# Editing a nanobody against a gammaproteobacterial glutaredoxin

The starting design was a 119-residue nanobody with no well-defined position on its target, a glutaredoxin from Gammaproteobacteria. All structures and binding outcomes here were predicted by computation, and none was measured.

Target: MSEIIIYAKDYCPYCKTAKALMKSLNWQFHEIDVTHNATAFAEMVSLSQRKTVPQIFIKGEHIGGCDDFKAYLKQRGALSVSGDE

Starting design: QVQLVESGGGLVQAGGSLRLSCGASGTDFSSYAMGWYRQASGKQRELVASINSNGRTVYADSVKGRFTISRDNAKNTVYLQMNSLKPEDTAVYYCKAFQIKKSRRRGYWGQGTQVTVSS

Backbone model:
């Protein structure tokens, strides 16, 4: 699925967590590195209205950051919630 | 193909006001986020203000309280009202339209309009 865009910085832990979740689901994504790209960072801010990374878009819809992405996955049943007990 | 044309730039004394306009053609304007950027001589282009398709705005800290971005989707136009202008606001101002749709990024720039603020 190449309908996912993530704006990220090089050593952002939340960015790494979000990408790891996408990889564990075998989901393809397009990463936009904003660490040293002021134009890409401004694009992220304009589209998301937020100045923090990551910012995730799925099929053009702004999902939010890592916590928002985890919530998105839970709603779709793609992320295991507790239940082990 | 999207074309953007800026207007309203010029020379103004410090403390004065200018209103920039950016007309868009060849696109579904209402689906785009619109932004104003500026580039002073010898510096990198920076975001000044943006307004998304839902009307929500973001401003650079250096212009908050002085500049206001707005859009008129019926006229395919975005505006930048610039009040209390300072010499450091001198720059070429660029309009940008951009969107993400189905994981495709599209961005278009205008030609720029010069704003010069004299002390």
């Amino acid at each position: 699925m190449s309908e996912i865009i993530i704006y990220a910085k090089d050593y952002c832990p939340y960015c790494k967590t979000a990408k790891a979740l996408m990889k564990s689901l075998n989901w393809q994504f397009h990463e936009i590195d904003v660490t040293h790209n002021a134009t890409a960072f401004a694009e992220m801010v304009s589209l998301s209205q937020r100045k923090t990374v990551p910012q995730i878009f799925i099929k053009g819809e702004h999902i939010g950051g890592c916590d928002d992405f985890k919530a998105y996955l839970k709603q779709r049943g793609a992320l295991s919630v507790s239940g082990d007990e | 193909q999207v074309q953007l044309v800026e207007s309203g730039g010029g020379l103004v004394q410090a403390g004065g006001s200018l209103r920039l306009s950016c007309g868009a053609s060849g696109t579904d304007f209402s689906s785009y986020a619109m932004g104003w950027y500026r580039q002073a001589s010898g510096k990198q282009r920076e975001l000044v203000a943006s307004i998304n398709s839902n009307g929500r705005t973001v401003y650079a800290d250096s212009v908050k309280g002085r500049f206001t971005i707005s859009r008129d989707n019926a006229k395919n136009t975005v505006y930048l009202q610039m009040n209390s202008l300072k010499p450091e606001d001198t720059a070429v101002y660029y309009c940008k339209a951009f969107q993400i749709k189905k994981s495709r990024r599209r961005g278009y720039w205008g030609q720029g309009t010069q704003v010069t603020v004299s002390s």

Residues are numbered sequentially along each chain, not by an antibody scheme. Every edit was made in the binder.

## 1. I100F + S103T

Predicted affinity after I100F + S103T stood below that of the running best, the starting design. Both CDR3 side chains grew, one becoming aromatic, but neither design settled on the target, so contacts offered no explanation.

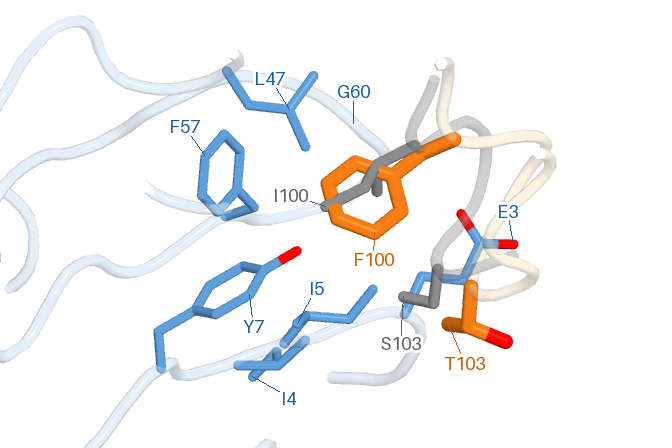
I100F + S103T near target I5, Y7 and F57, with old side chains gray, new ones orange and target residues blue. These views use one predicted model apiece and draw its polar contacts as dashes; the text counts only contacts that most of the models share.

## 2. N52H + Y59G + R105N

For the N52H + Y59G + R105N variant, modelled affinity fell. CDR2 gained an imidazole and lost a tyrosine ring, while CDR3 lost a positive charge. The placement remained uncertain.

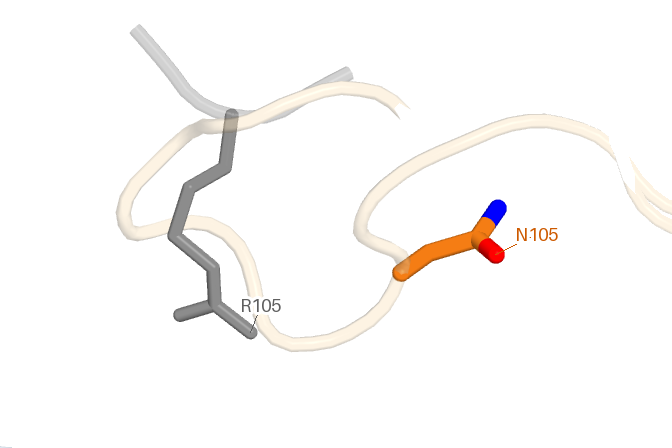
R105N, with the old binder laid onto the new pose and no target residue close enough to draw.

## 3. S50K + I100N

With S50K + I100N, predicted association seemed to deteriorate. A long cation replaced a small hydroxyl in CDR2, and an amide replaced a hydrophobic side chain in CDR3, again without a reliable pose.

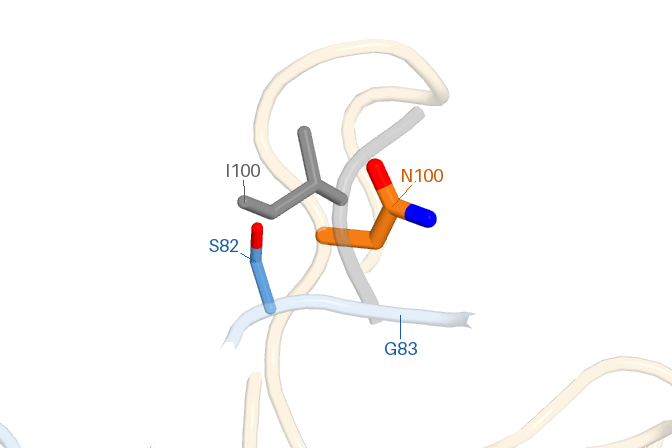
I100N near target S82 and G83, with the old binder laid onto the new pose.

## 4. S50Q + N52L

S50Q + N52L left computed affinity below that of the running best. These CDR2 edits lengthened one polar side chain and made another hydrophobic. No dependable interface emerged to explain the loss.

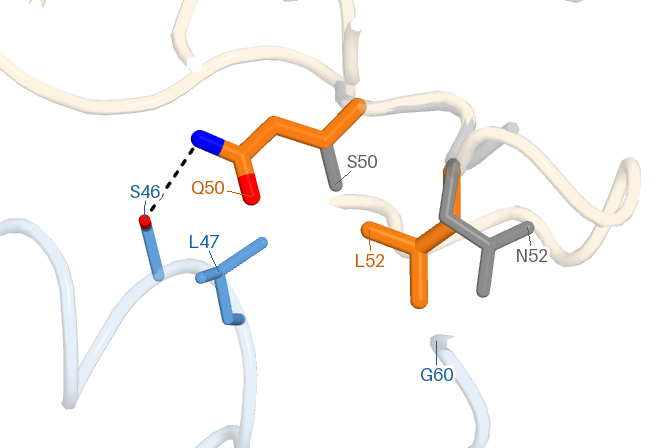
S50Q + N52L near target S46 and L47, with the old binder laid onto the new pose.

## 5. S50V + S103N + R105K

For S50V + S103N + R105K, expected affinity dropped. CDR2 lost a hydroxyl, while CDR3 gained an amide and kept its charge. The binder still had no settled position.

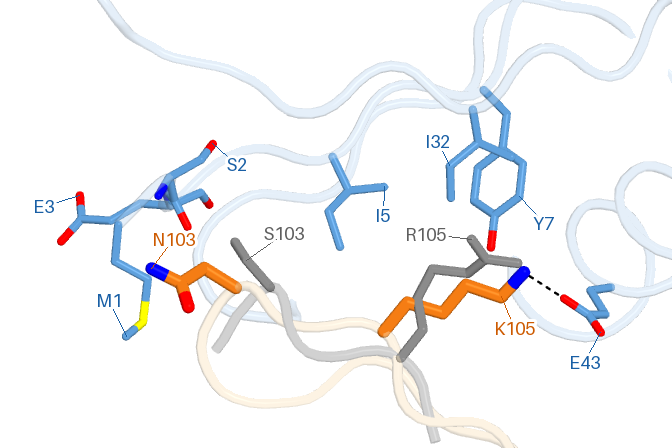
R105K and S103N near target E3, I32 and E43.

## 6. I100F + S103I + R104Y

With I100F + S103I + R104Y, modelled association appeared to weaken. All three edits made CDR3 more hydrophobic, yet this produced no trustworthy pose. The starting design remained the running best.

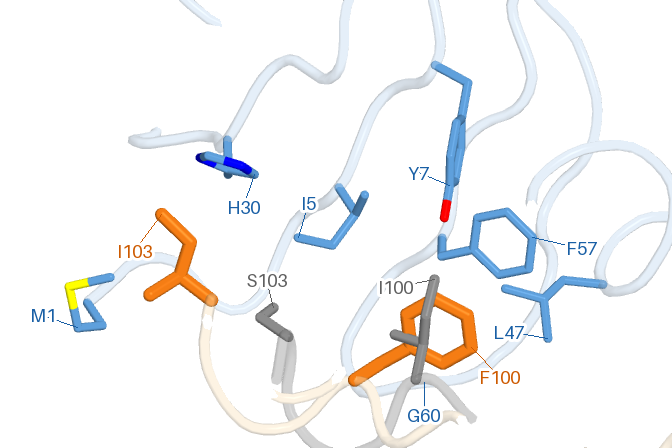
I100F and S103I near target I5, Y7 and F57.

## 7. K102R + R106L

Predicted affinity after K102R + R106L stood above that of the running best, and both CDR3 edits were carried forward. A well-defined pose now appeared. Binder R102 lay against target E3 in a salt bridge, and its backbone hydrogen-bonded to that of target G60. Binder L106 made no lasting contact. Arginine's broad charged group may have suited the glutamate, or leucine may have favored a better loop shape; the two effects were not separated.

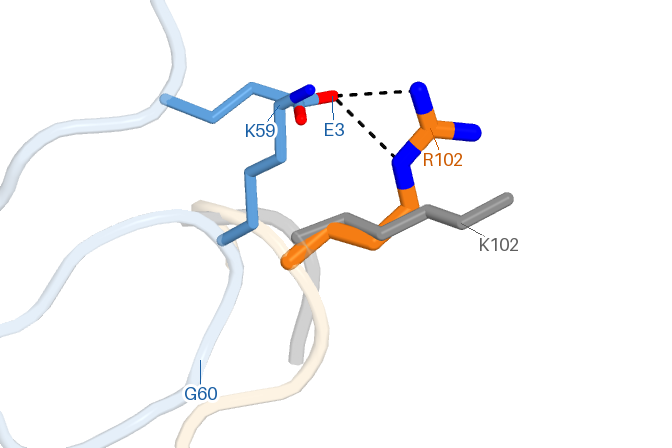
K102R near target E3, K59 and G60.

## 8. I51D + I100V + R105W

For I51D + I100V + R105W, computed affinity fell sharply, and the pose was lost. Binder I100 had nestled against target I5, Y7, L47 and F57, a hydrophobic patch that the shorter valine might fill less well. Binder R105 had touched target I5 and I32 and paired with E43. Binder I51, in CDR2, had no steady contact, but a charge there may have disturbed the nanobody's fold.

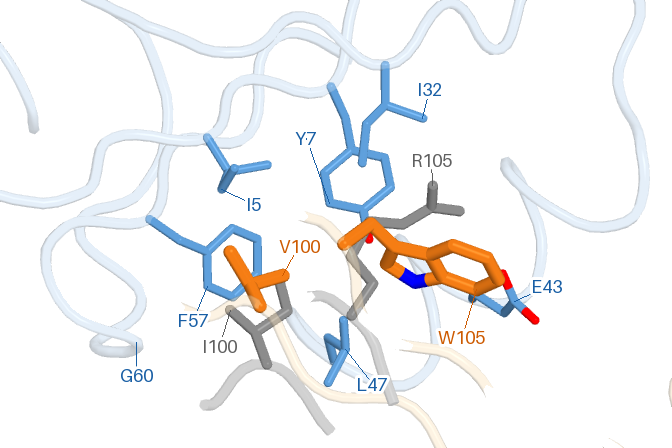
I100V and R105W near target I5, I32, E43 and F57.

## 9. I100R + S103A

With I100R + S103A, predicted association seemed to deteriorate greatly, leaving no reliable placement. Binder S103 had rested on target E3. The likelier cost was at position 100, where a charged side chain was probably ill-suited to the hydrophobic patch.

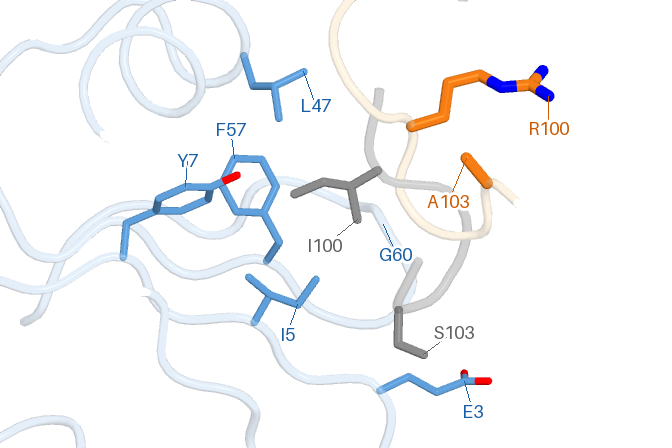
I100R + S103A near target E3, I5 and F57, with the variant laid onto the earlier design's pose.

## 10. A33D + R56K

Modelled affinity after A33D + R56K stood far below that of the running best, and the pose became uncertain. Binder A33, in CDR1, had grazed target S46 and L47, while R56, in CDR2, had lain against target Q49. A carboxylate beside the target's leucine may have been costly to shield from water.

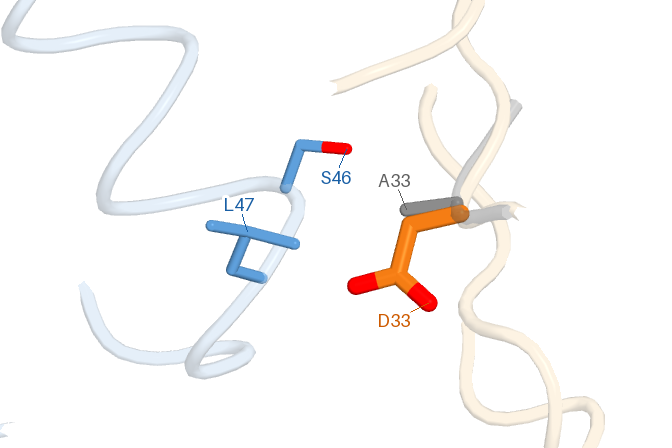
A33D near target S46 and L47, with the variant laid onto the earlier design's pose.

## 11. K96P + R105Y

For K96P + R105Y, expected affinity declined, and no clear pose survived. Both original CDR3 residues had formed salt bridges with target E43, so the edits removed both partners together. Proline may also have distorted the base of the loop.

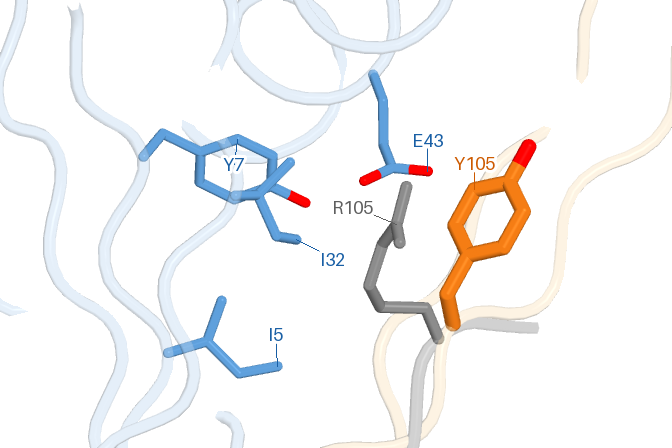
R105Y near target I5, Y7, I32 and E43.

## 12. F98W + S103E

With F98W + S103E, computed association seemed to worsen, and the interface lost definition. Binder F98, in CDR3, had fitted against the target helix at E43 and L47, where tryptophan was perhaps too bulky. Glutamate at 103 may have been repelled by target E3, which the serine had touched.

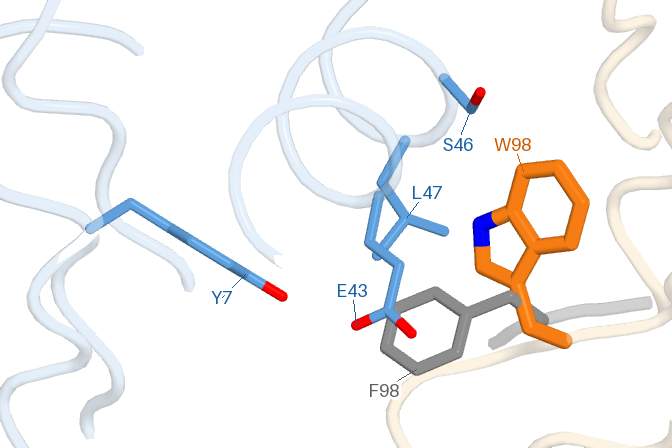
F98W near target Y7, E43, S46 and L47.

## 13. N54K + R104G

Predicted affinity after N54K + R104G exceeded that of the running best, and both edits were kept. Binder position 54, in CDR2, made no steady contact before or after. Position 104, previously without a partner, now brushed target I5. Binder F98 gained contact with target S46, and R102 moved against K59, giving up its E3 salt bridge and G60 hydrogen bond. Binder S103 also left target E3. Glycine may have let CDR3 resettle, but these mixed changes did not clearly explain the gain.

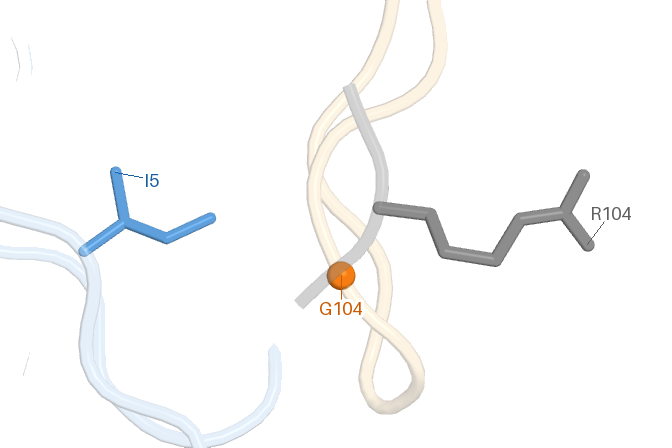
R104G near target I5.

## 14. A33S + I100W + R105G

For A33S + I100W + R105G, modelled affinity fell steeply, with no dependable pose. Binder A33 had only skimmed target L47. Tryptophan may have overfilled the patch that I100 occupied, while glycine left no side chain to reach target I32 or E43, as R105 had.

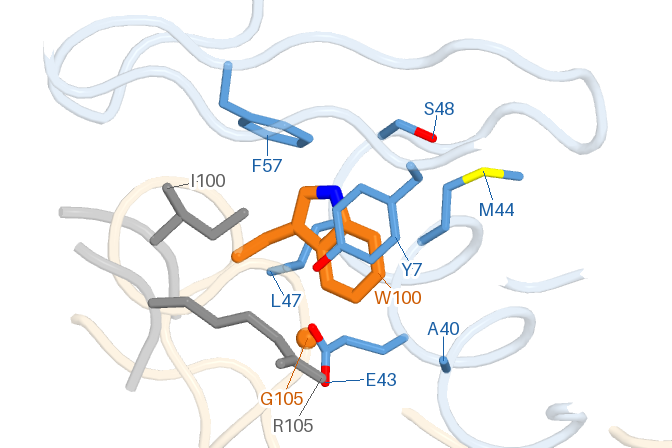
I100W and R105G near target Y7, E43, L47 and F57, with the variant laid onto the earlier design's pose.

## 15. V58D + R102K + R105M

With V58D + R102K + R105M, predicted association appeared much weaker, and the placement dissolved. Binder V58, in CDR2, had lain against target V45, a nonpolar contact that aspartate would probably spoil. Lysine at 102 retained a positive charge at the position neighboring target K59. Methionine could not reproduce R105's salt bridge to target E43, though its share of the loss was unknown.

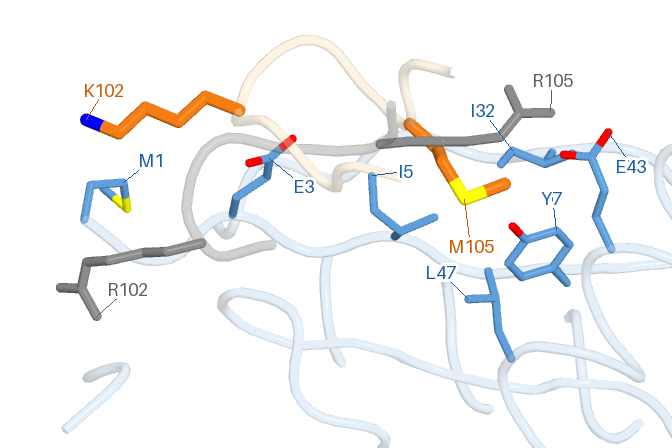
R105M and R102K near target E3, I32 and E43.

## 16. R56H + F98W + G104H

Computed affinity after R56H + F98W + G104H stood below that of the running best, and the pose was unresolved. The original binder residues had touched target Q49, the E43–L47 helix face and, lightly, I5, respectively. This second loss involving F98W was consistent with limited room against the helix, though histidine at 104 may also have restricted the loop.

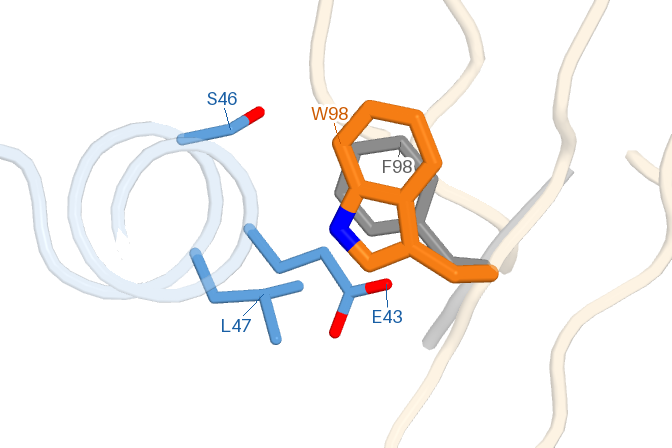
F98W near target E43, S46 and L47.

## 17. S50R + K96Y + I100V

For S50R + K96Y + I100V, expected affinity dropped greatly, and no firm pose remained. The edits removed the binder hydroxyl that had hydrogen-bonded to target S46, removed a salt bridge to E43, and shortened the side chain on the hydrophobic patch. Any of these could have contributed.

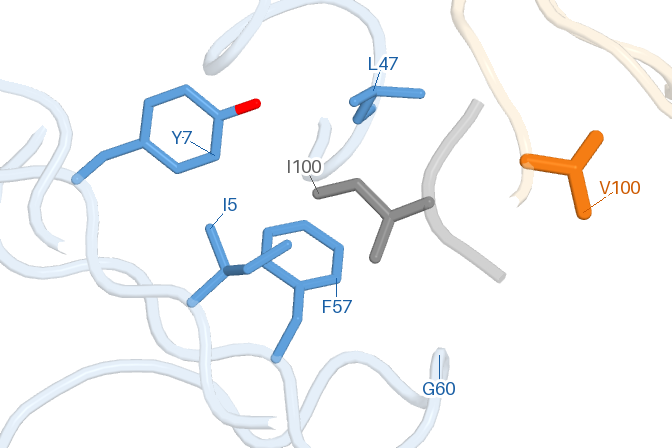
I100V near target I5, Y7, L47 and F57, with the variant laid onto the earlier design's pose.

## 18. R56N + K101G + R105L

With R56N + K101G + R105L, predicted association seemed to improve greatly, and all three edits were retained. Binder N56 kept the contact with target Q49 and added a hydrogen bond, as paired amides can. In CDR3, K101 had only grazed target K59 and G60, whereas G101 formed a backbone hydrogen bond with G60, perhaps by allowing a closer approach. Binder L105 kept the nonpolar contact with target I32 but surrendered the E43 salt bridge, which was evidently dispensable here.

The framework also gained contacts: binder Y37 hydrogen-bonded to target E43, and binder L47 met target T39 through packing and a backbone hydrogen bond. No single edit could be credited.

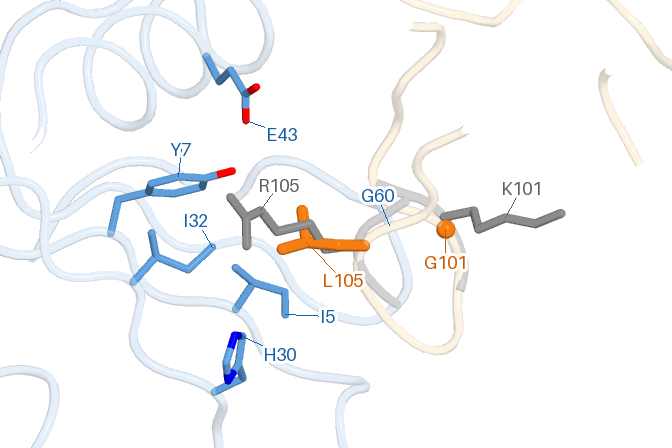
R105L and K101G near target I32, E43 and G60.

## What the target wants from a binder

The best design overall carried N54K + R56N + K101G + K102R + R104G + R105L + R106L. It had a well-defined interface and far stronger predicted binding than the starting design.

Final design: QVQLVESGGGLVQAGGSLRLSCGASGTDFSSYAMGWYRQASGKQRELVASINSKGNTVYADSVKGRFTISRDNAKNTVYLQMNSLKPEDTAVYYCKAFQIGRSGLLGYWGQGTQVTVSS

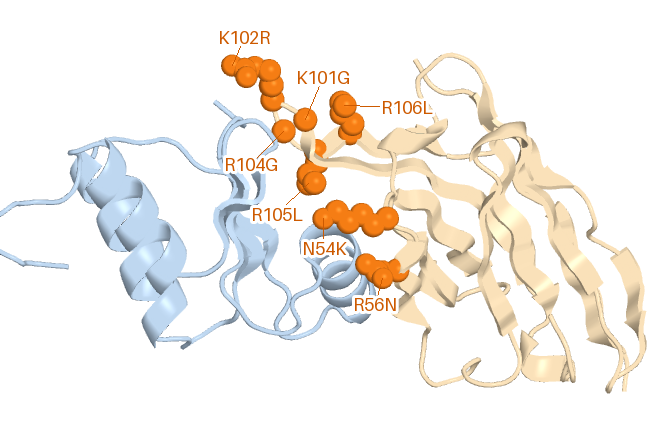
The final complex, with the target pale blue, the binder pale orange and side chains that differ from the start as orange spheres.

The predictions favor a CDR3 that covers the target's nonpolar strand residues and adjoining helix: isoleucine at 100 against target I5, L47 and F57, phenylalanine at 98 against the helix, and leucine at 105 against I32. Glycines at binder 101 and 104 accompany backbone hydrogen bonds to target G60 and S2. Binder R102 rests on target K59 despite their like charges.

Along the helix, the predictions favor binder K96 and Y37 as partners for target E43, and small polar residues at binder 50, 52 and 56 for hydrogen bonds to S46 and Q49. Nonpolar binder L47 and V58 cover target T39, A42 and V45 between them.

They disfavor replacing binder I100, K96 or S50, enlarging F98, and placing aspartate at binder 33, 51 or 58. Because every edit came in combination, these preferences remain inferences.